Binder variants against a putative gamma-glutamylcyclotransferase from Spizellomyces

The target is a putative gamma-glutamylcyclotransferase from the fungus Spizellomyces, and the sequence used may be one domain of a longer protein. Enzymes of this family typically release 5-oxoproline from gamma-glutamyl compounds.

Target sequence: MAIIAPAKVNAKPVSFDSPPRPIFCYGTLMSAAVYCKVVGTASAPLSKPATLVGYRRRQVRGATYPAITPATADDKVEGLVVHVETHDQVRLLDLFESDDYERQTVRVHLAGEAVDVDVYVWASGDNLLSKEDWDFEDFLQNRLQEWLRDKEVFGDRPEDDQQEHPHGHHFVTAARELDRLRNTNSA

The site discussed here combines helices and loops. Its helices offer greasy side chains (Leu92, Leu95, Phe96, Leu178) alongside polar and charged ones (Asp88, Arg91, Asn127, His170). One loop runs through Val60, Arg61, Gly62 and Ala63, with a positive charge at Arg61, and another carries two neighbouring acids, Asp99 and Asp100.

The binder is a 63-residue minibinder, mostly two helices joined by an acidic loop.

Starting design: SEERREMIREQLEEVDEAIREAKEEREFEVAEADEDDDSPVQVVNEELFPLKYLKYLLGRMLQ

Here is the predicted structure of the unmutated complex.
């Protein structure tokens, strides 16, 4: 079914009979809690710290999440190489990232070794990216818990609840936008 | 059931269209916005994120 616009794929081919290539996570997916919710698993994935050289991690303008773009040989991004268990998990990651990103194969340095991995690179134009670097520690300290709280309450009870639930507003907004387009309520 | 999956596919088509329309609006706002003022782009991105998440949830239900 080709009705969904997932991340564009520009990665080295891999057989469905082989495990998927690991993915270099540099943003919100570095949180095991976020990753597990996206791929639908209970246990944190196997991961190792790694460095991607030649890229810069920037904040997406008007958003709280990052993207990377090619940069100079002096630029680098610290992140995690995550071992993805199944090709369905890759499909879910592609859906989550959407076509604002392109999944590409790159080499990262992992414990002194060069390893081929896939990574999501920004694909929606440089003018949507801030000149500011994205702050992962700020995300962990100040935004992650709001994100995790709100993703568990989608659709069951659309409520004008407490103003202390900003991510709840996101899910209510999504349901309302869908209803507006369909002229209907829930699905 | 197959009826449930077909309904989900129809919802996904509507969500995809909403996302495409929002991205077109975002391109328009970025072309007109001052680089020092992200407010118009922020409004569109705040609408886009829930739609992308809804698309992800619906896509997951088709597994």
């Amino acid at each position: 079914m080709a009705i969904i616009a997932p991340a564009k794929v520009n990665a080295k081919p891999v057989s469905f009979d082989s495990p998927p290539r690991p993915i270099f996570c540099y943003g919100t997916l570095m949180s095991a809690a976020v990753y597990c919710k996206v791929v639908g698993t209970a246990s944190a994935p196997l991961s190792k710290p790694a460095t991607l050289v030649g890229y810069r991690r920037r904040q997406v303008r008007g958003a709280t999440y990052p993207a990377i773009t090619p940069a100079t040989a002096d630029d680098k991004v610290e992140g995690l190489v995550v071992h993805v268990e199944t090709h369905d998990q890759v499909r879910l990651l592609d859906l989550f990232e959407s076509d604002d990103y392109e999944r590409q194969t790159v080499r990262v340095h992992l414990a002194g070794e060069a390893v081929d991995v896939d990574v999501y690179v920004w694909a929606s134009g440089d003018n949507l990216l801030s000149k500011e670097d994205w702050d992962f520690e700020d995300f962990l300290q100040n935004r992650l818990q709001e994100w995790l709280r709100d993703k568990e309450v989608f659709g069951d009870r659309p409520e004008d609840d407490q103003q202390e639930h900003p991510h709840g507003h996101h899910f209510v907004t999504a349901a309302r936008e869908l209803d507006r387009l369909r002229n209907t309520n829930s699905a | 059931s197959e009826e449930r999956r077909e309904m989900i596919r129809e919802q996904l088509e509507e969500v995809d269209e909403a996302i495409r329309e929002a991205k077109e609006e975002r391109e328009f706002e970025v072309a007109e916005a001052d680089e020092d003022d992200d407010s118009p782009v922020q409004v569109v991105n705040e609408e886009l994120f829930p739609l992308k998440y809804l698309k992800y949830l619906l896509g997951r239900m088709l597994q």

The structures and the outcomes below were all computed, not measured, so experiments might well disagree with them. For the starting design, the model did not settle on a reliable placement against the target, so its residues could not be assigned contacts. Each variant was compared with the best design so far.

The first variant was R26N + K55Y, one swap in each helix of the binder. Both replaced a positive side chain with an uncharged one, and neither old residue had a contact that could be trusted. Predicted binding change for R26N + K55Y: a decrease, so the starting design was kept. The new side chains had no dependable placement either. Losing two positive charges may have hurt against a site containing acids, but the pair was not separated, so neither swap can be blamed alone.

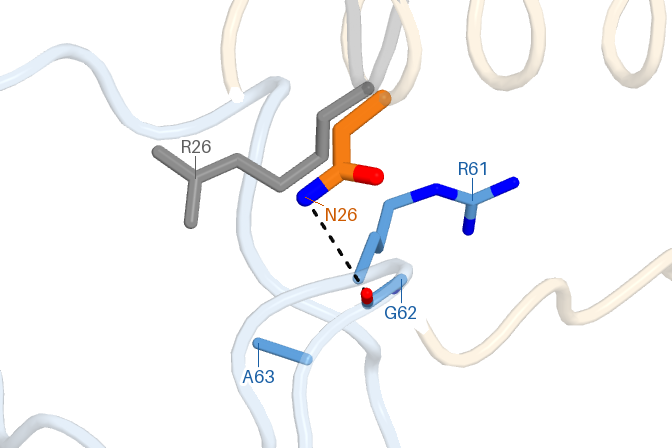
R26N, with the old binder laid onto the new pose: old side chain in gray, new one in orange, and the target's Arg61, Gly62 and Ala63 in blue. These views use one predicted model apiece and draw its polar contacts as dashes; the text counts only contacts that most of the models share.

The next variant, D16I + K23N, changed two charged residues of the binder's first helix, one to a greasy side chain and one to a polar, uncharged one. Neither Asp16 nor Lys23 had a reliable contact beforehand. What D16I + K23N did to predicted binding was leave it about as it was, and the starting design stayed in place. With no trustworthy pose before or after, the contacts could not explain the result.

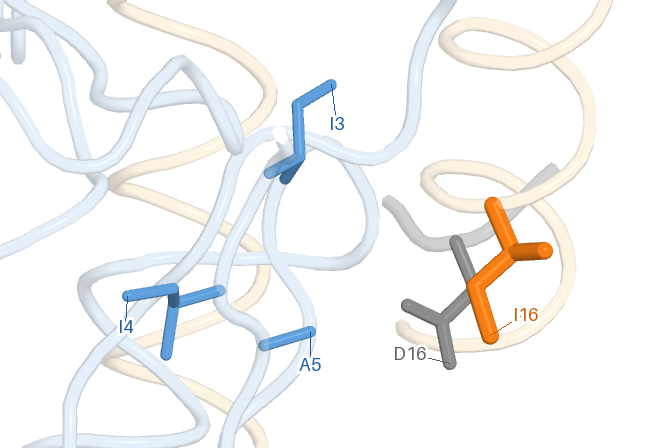
D16I, shown with the target's Ile3, Ile4 and Ala5.

L62R put a positive charge in place of a greasy leucine near the end of the binder's second helix. Again, the old residue's surroundings were unknown. L62R left the binder, by prediction, about equally good, and it was not carried forward. Arg62 had no dependable contact, so the model gave no sign that this position mattered to the interface.

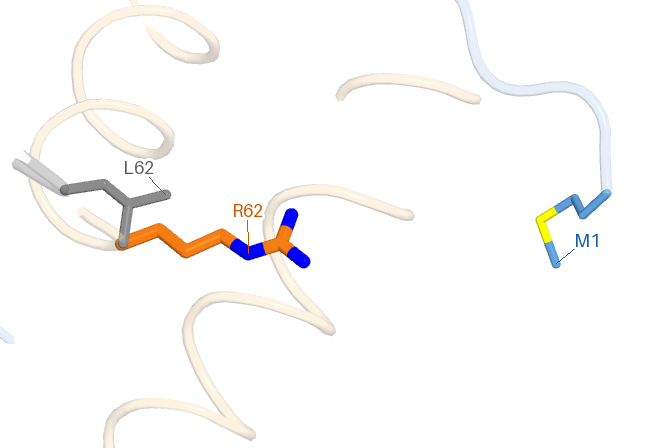
L62R, shown with the target's Met1.

D34L exchanged an acid for a greasy residue in the loop between the binder's helices. Asp34 had no assigned partner. Due to D34L, the modelled interaction was undermined, and the starting design remained the best. Leu34 was not reliably placed either. Removing a negative charge near a site that contains Arg61 might be part of the reason, but no contact confirmed it.

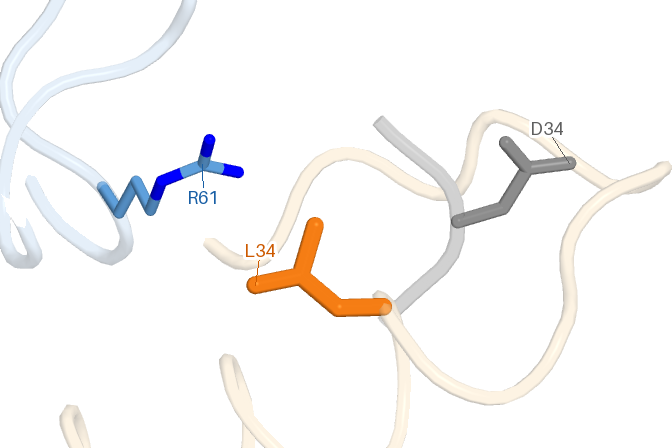
D34L, with the old binder laid onto the new pose, shown with the target's Arg61.

P50A replaced a proline within the binder's second helix with alanine. Pro50, like its neighbours, had no contact that could be read. Predicted binding change for P50A: an increase, and it became the best design so far. The model now gave a usable placement, in which Ala50 made slight contact with the target's His170 and Ala174. Proline fits poorly inside a helix and alanine fits well, so a better-formed helix is a likelier reason than those light touches.

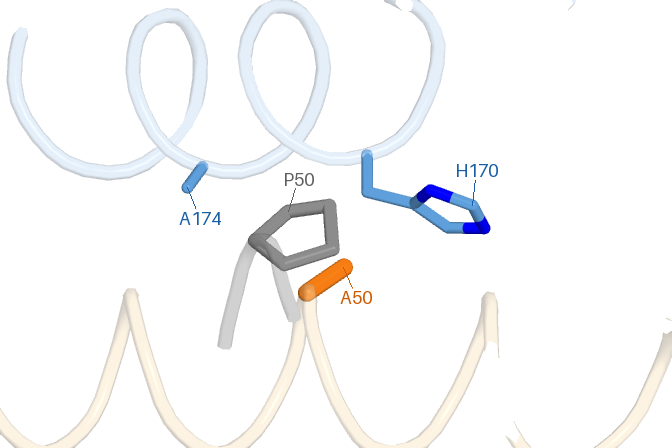
P50A, shown with the target's His170 and Ala174.

D38S + F49M changed two residues of the second helix that now had clear partners. The binder's Asp38 packed against the target's Arg61 and formed a salt bridge with it, while Phe49 packed on Trp147 and Phe171. What D38S + F49M did to predicted binding was weaken it, so the P50A design was kept. Neither new side chain had a reliable placement. Serine cannot replace the charge that Asp38 offered Arg61, and methionine lacks the aromatic ring of Phe49; either loss could have contributed, and the variant did not separate them.

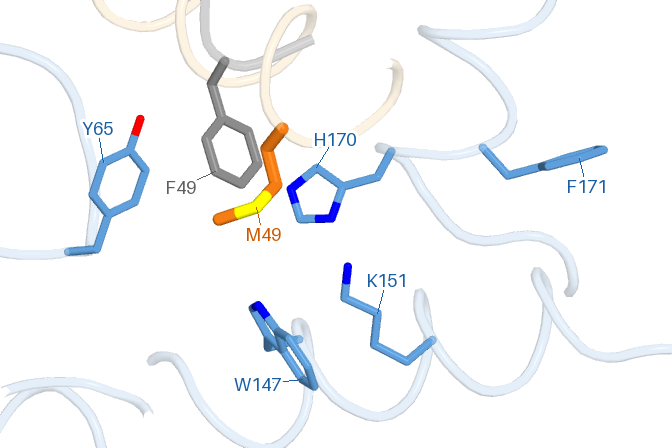
F49M, shown with the target's Tyr65, Trp147, Lys151, His170 and Phe171.

E46K + L57V also changed the second helix. Glu46 lightly touched the target's His170, and Leu57 packed on Leu178. E46K + L57V left the binder, as predicted, about equally good, and the best design so far did not change. Lys46 formed a salt bridge with the target's Glu152, but Val57 kept no lasting contact, and the binder's Tyr56 lost its packing on Phe96. The new charge pairing may have been offset by the lost greasy contacts.

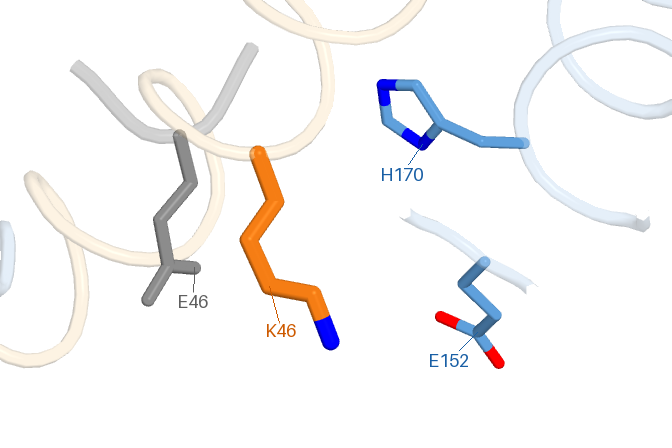
E46K, shown with the target's Glu152 and His170.

E46P put a proline at the same position, where the glutamate had only its light contact with His170. Due to E46P, the modelled interaction was undermined, and the variant was dropped. The reliable placement was lost as well. Because the old contact was so slight, the likelier cause is proline disturbing the helix.

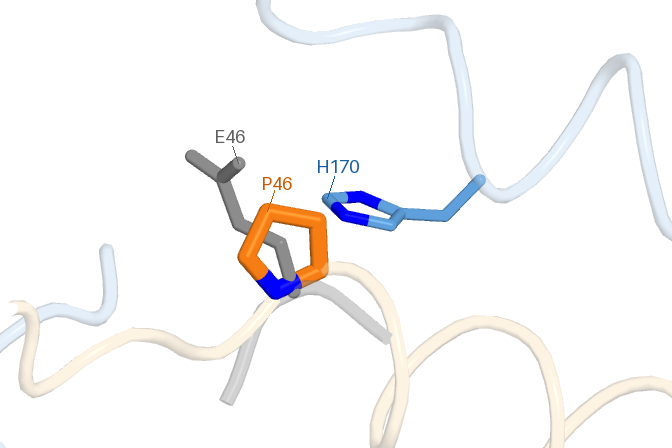
E46P, laid onto the earlier design's pose, shown with the target's His170.

V30A + Q63M joined a swap late in the first helix to one at the binder's last residue. Val30 packed on the target's Asn127 and Leu128, and Gln63 hydrogen-bonded to Arg91. Predicted binding change for V30A + Q63M: a large increase, making it the best design so far. The binder's pose shifted. Ala30 made only light contact with Arg61, Asn127 and Leu128, while Met63 packed on Asp88, Arg91 and Leu92. Elsewhere in the binder, Glu27 gained a hydrogen bond to Asn127, and Val41 came to pack on Arg61. Methionine's greasy side chain plausibly suits Leu92, but the two swaps were never tested apart, so the gain belongs to the pair.

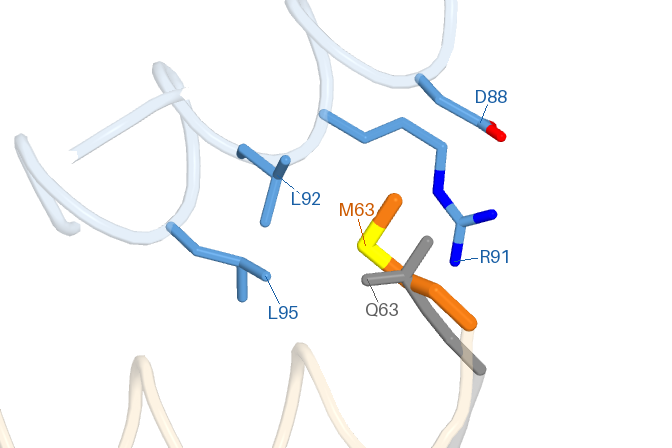
Q63M, shown with the target's Asp88, Arg91, Leu92 and Leu95.

N45D changed a second-helix asparagine whose side chain hydrogen-bonded to the backbone of the target's Arg61. The swap kept the size but brought in a negative charge. What N45D did to predicted binding was weaken it, and the previous best was retained. Asp45 packed on Ala63 and hydrogen-bonded to Tyr65 instead, while the binder's Val41 lost its packing on Arg61. The new contacts apparently did not make up for the lost ones, which suggests that the neutral amide suited this loop better than an acid.

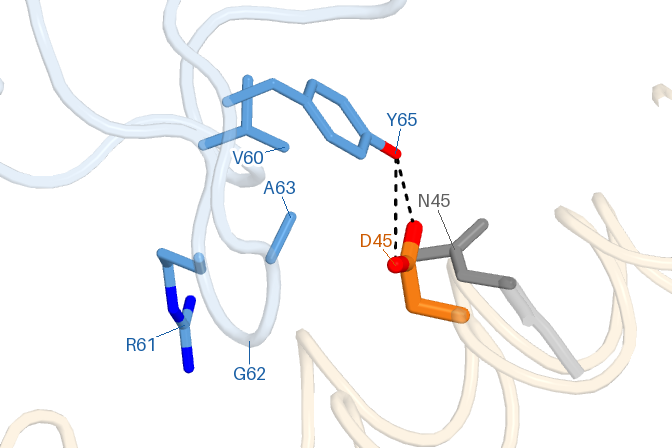
N45D, shown with the target's Val60, Arg61, Gly62, Ala63 and Tyr65.

Q42Y replaced a mid-sized polar residue in the second helix with a large aromatic one. Gln42 packed on the target's Gly62. Q42Y left the binder a much weaker one by prediction, and it was not carried forward. Tyr42 still packed on Gly62, so the listed contact does not account for the drop. The extra bulk may have fitted badly there.

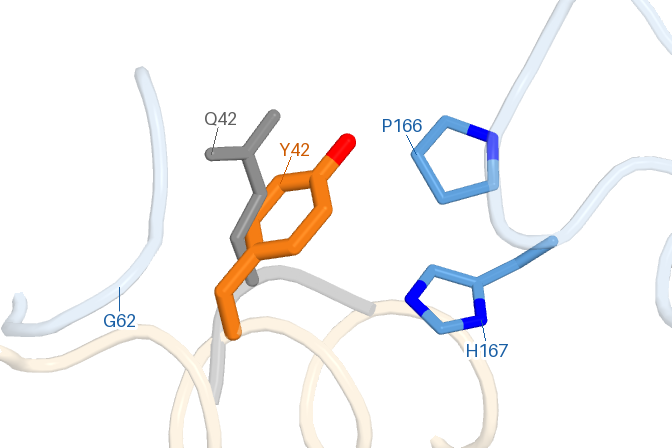
Q42Y, shown with the target's Gly62, Pro166 and His167.

L57N returned to position 57, this time exchanging leucine for a polar residue. In the shifted pose of the best design so far, Leu57 no longer had a lasting contact with the target. Due to L57N, the interaction was, in the model, essentially undisturbed, and the best design stayed as it was. Asn57 had no lasting contact either, which fits a position that the interface did not depend on.

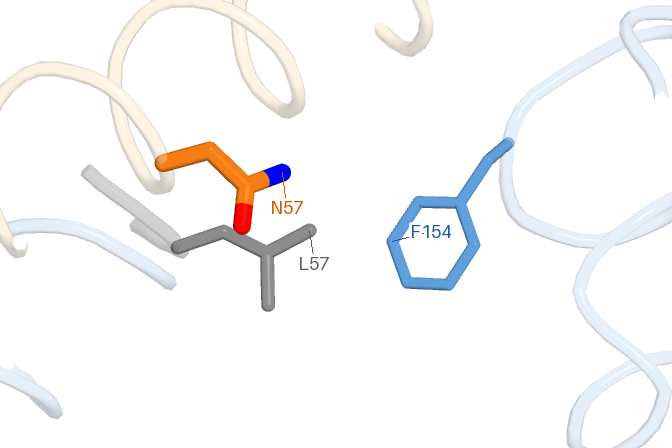
L57N, shown with the target's Phe154.

V41R placed a positive charge where the binder's Val41 had packed on the target's Arg61. Predicted binding change for V41R: essentially none, so the swap was not kept. Arg41 still packed on Arg61, although the two carry like charges, and the pose shifted. The binder's Glu35 gained a salt bridge with Arg61 and Asn45 came to pack on Ala63, but Glu27 lost its hydrogen bond to Asn127. The gains may have balanced the repulsion and the lost bond.

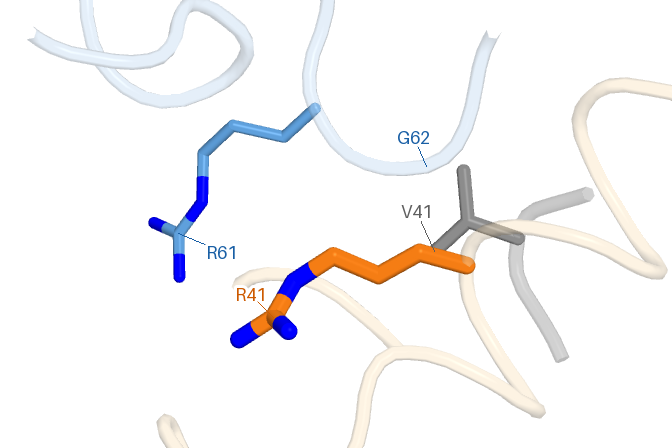
V41R, shown with the target's Arg61 and Gly62.

E21D shortened an acidic side chain in the first helix while keeping its charge. Glu21 had no lasting contact with the target. What E21D did to predicted binding was leave it much as it was, and the best design was unchanged. Asp21 touched nothing lasting either, so a small change that preserved the charge had little to disturb.

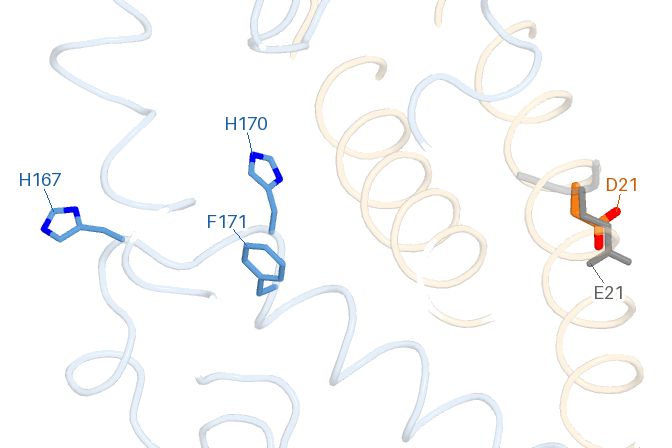
E21D, shown with the target's His167, His170 and Phe171.

K52N replaced a positive second-helix residue with a smaller, neutral one. Lys52 packed on the target's Ser98 and formed a salt bridge with Asp100. K52N left the binder a stronger one by prediction, and it became the best design so far. Asn52 kept the packing on Ser98 but gave up the salt bridge. The contacts do not explain why this helped; a compact polar side chain may simply sit more easily beside the small, polar serine.

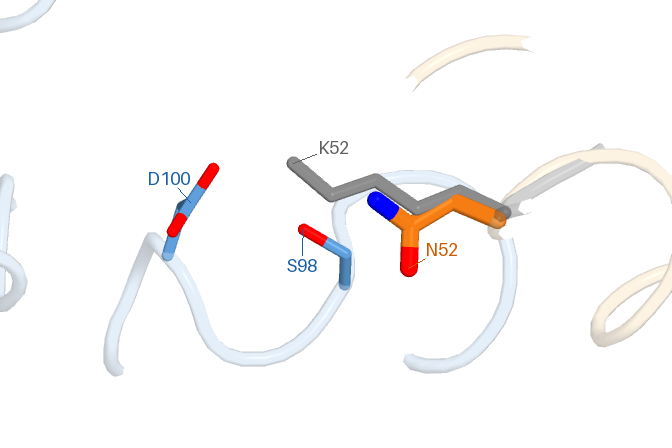
K52N, shown with the target's Ser98 and Asp100.

That made the overall best design the starting sequence with P50A, V30A, Q63M and K52N. It was predicted to bind far better than the start, with a confidently modelled interface.

Final design: SEERREMIREQLEEVDEAIREAKEEREFEAAEADEDDDSPVQVVNEELFALNYLKYLLGRMLM

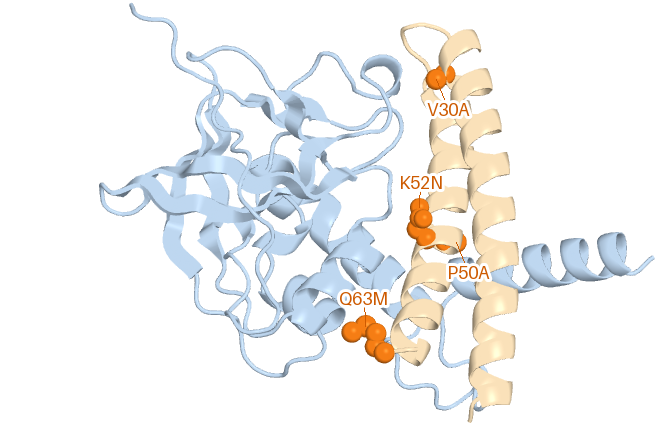
The whole final complex, with the target in pale blue, the binder in pale orange, and the side chains that differ from the start as orange spheres.

For this target, the predictions favor a binder that answers three features of the site. The first is the loop around Arg61. In the final model, Asp38 of the binder gave Arg61 an opposite charge, Asn45 hydrogen-bonded to its backbone, and Ala30 did the same through its own backbone. An acid at 45 was predicted to be worse, as was a tyrosine at 42, where Gln42 packed on Gly62. Losing Asp38 coincided with weaker predicted binding, but only alongside F49M. Position 41 tolerated either valine or arginine.

The second is the acidic pair, Asp99 and Asp100, which calls for positive side chains. Lys23 and Arg26 supplied them in the final model, and Arg26 also packed on Leu128. The evidence from swaps is thin: R26N was worse only together with K55Y, and K23N, paired with D16I, made little difference before there was a reliable pose. A positive charge at 52 was not needed, and asparagine was predicted to do better there.

The third is the greasy helical surface. Tyr53 packed on Phe154, Leu54 on Leu178, and Tyr56 on Val38, Leu92, Leu95 and Phe96, so large greasy or aromatic side chains appear to suit these positions, though none of the three was itself varied. Met63 added packing near Leu92, with its benefit shared with V30A. Position 57 seemed free to change in the later pose. Finally, the predictions favor keeping proline out of the second helix: removing it at 50 helped, and adding it at 46 hurt.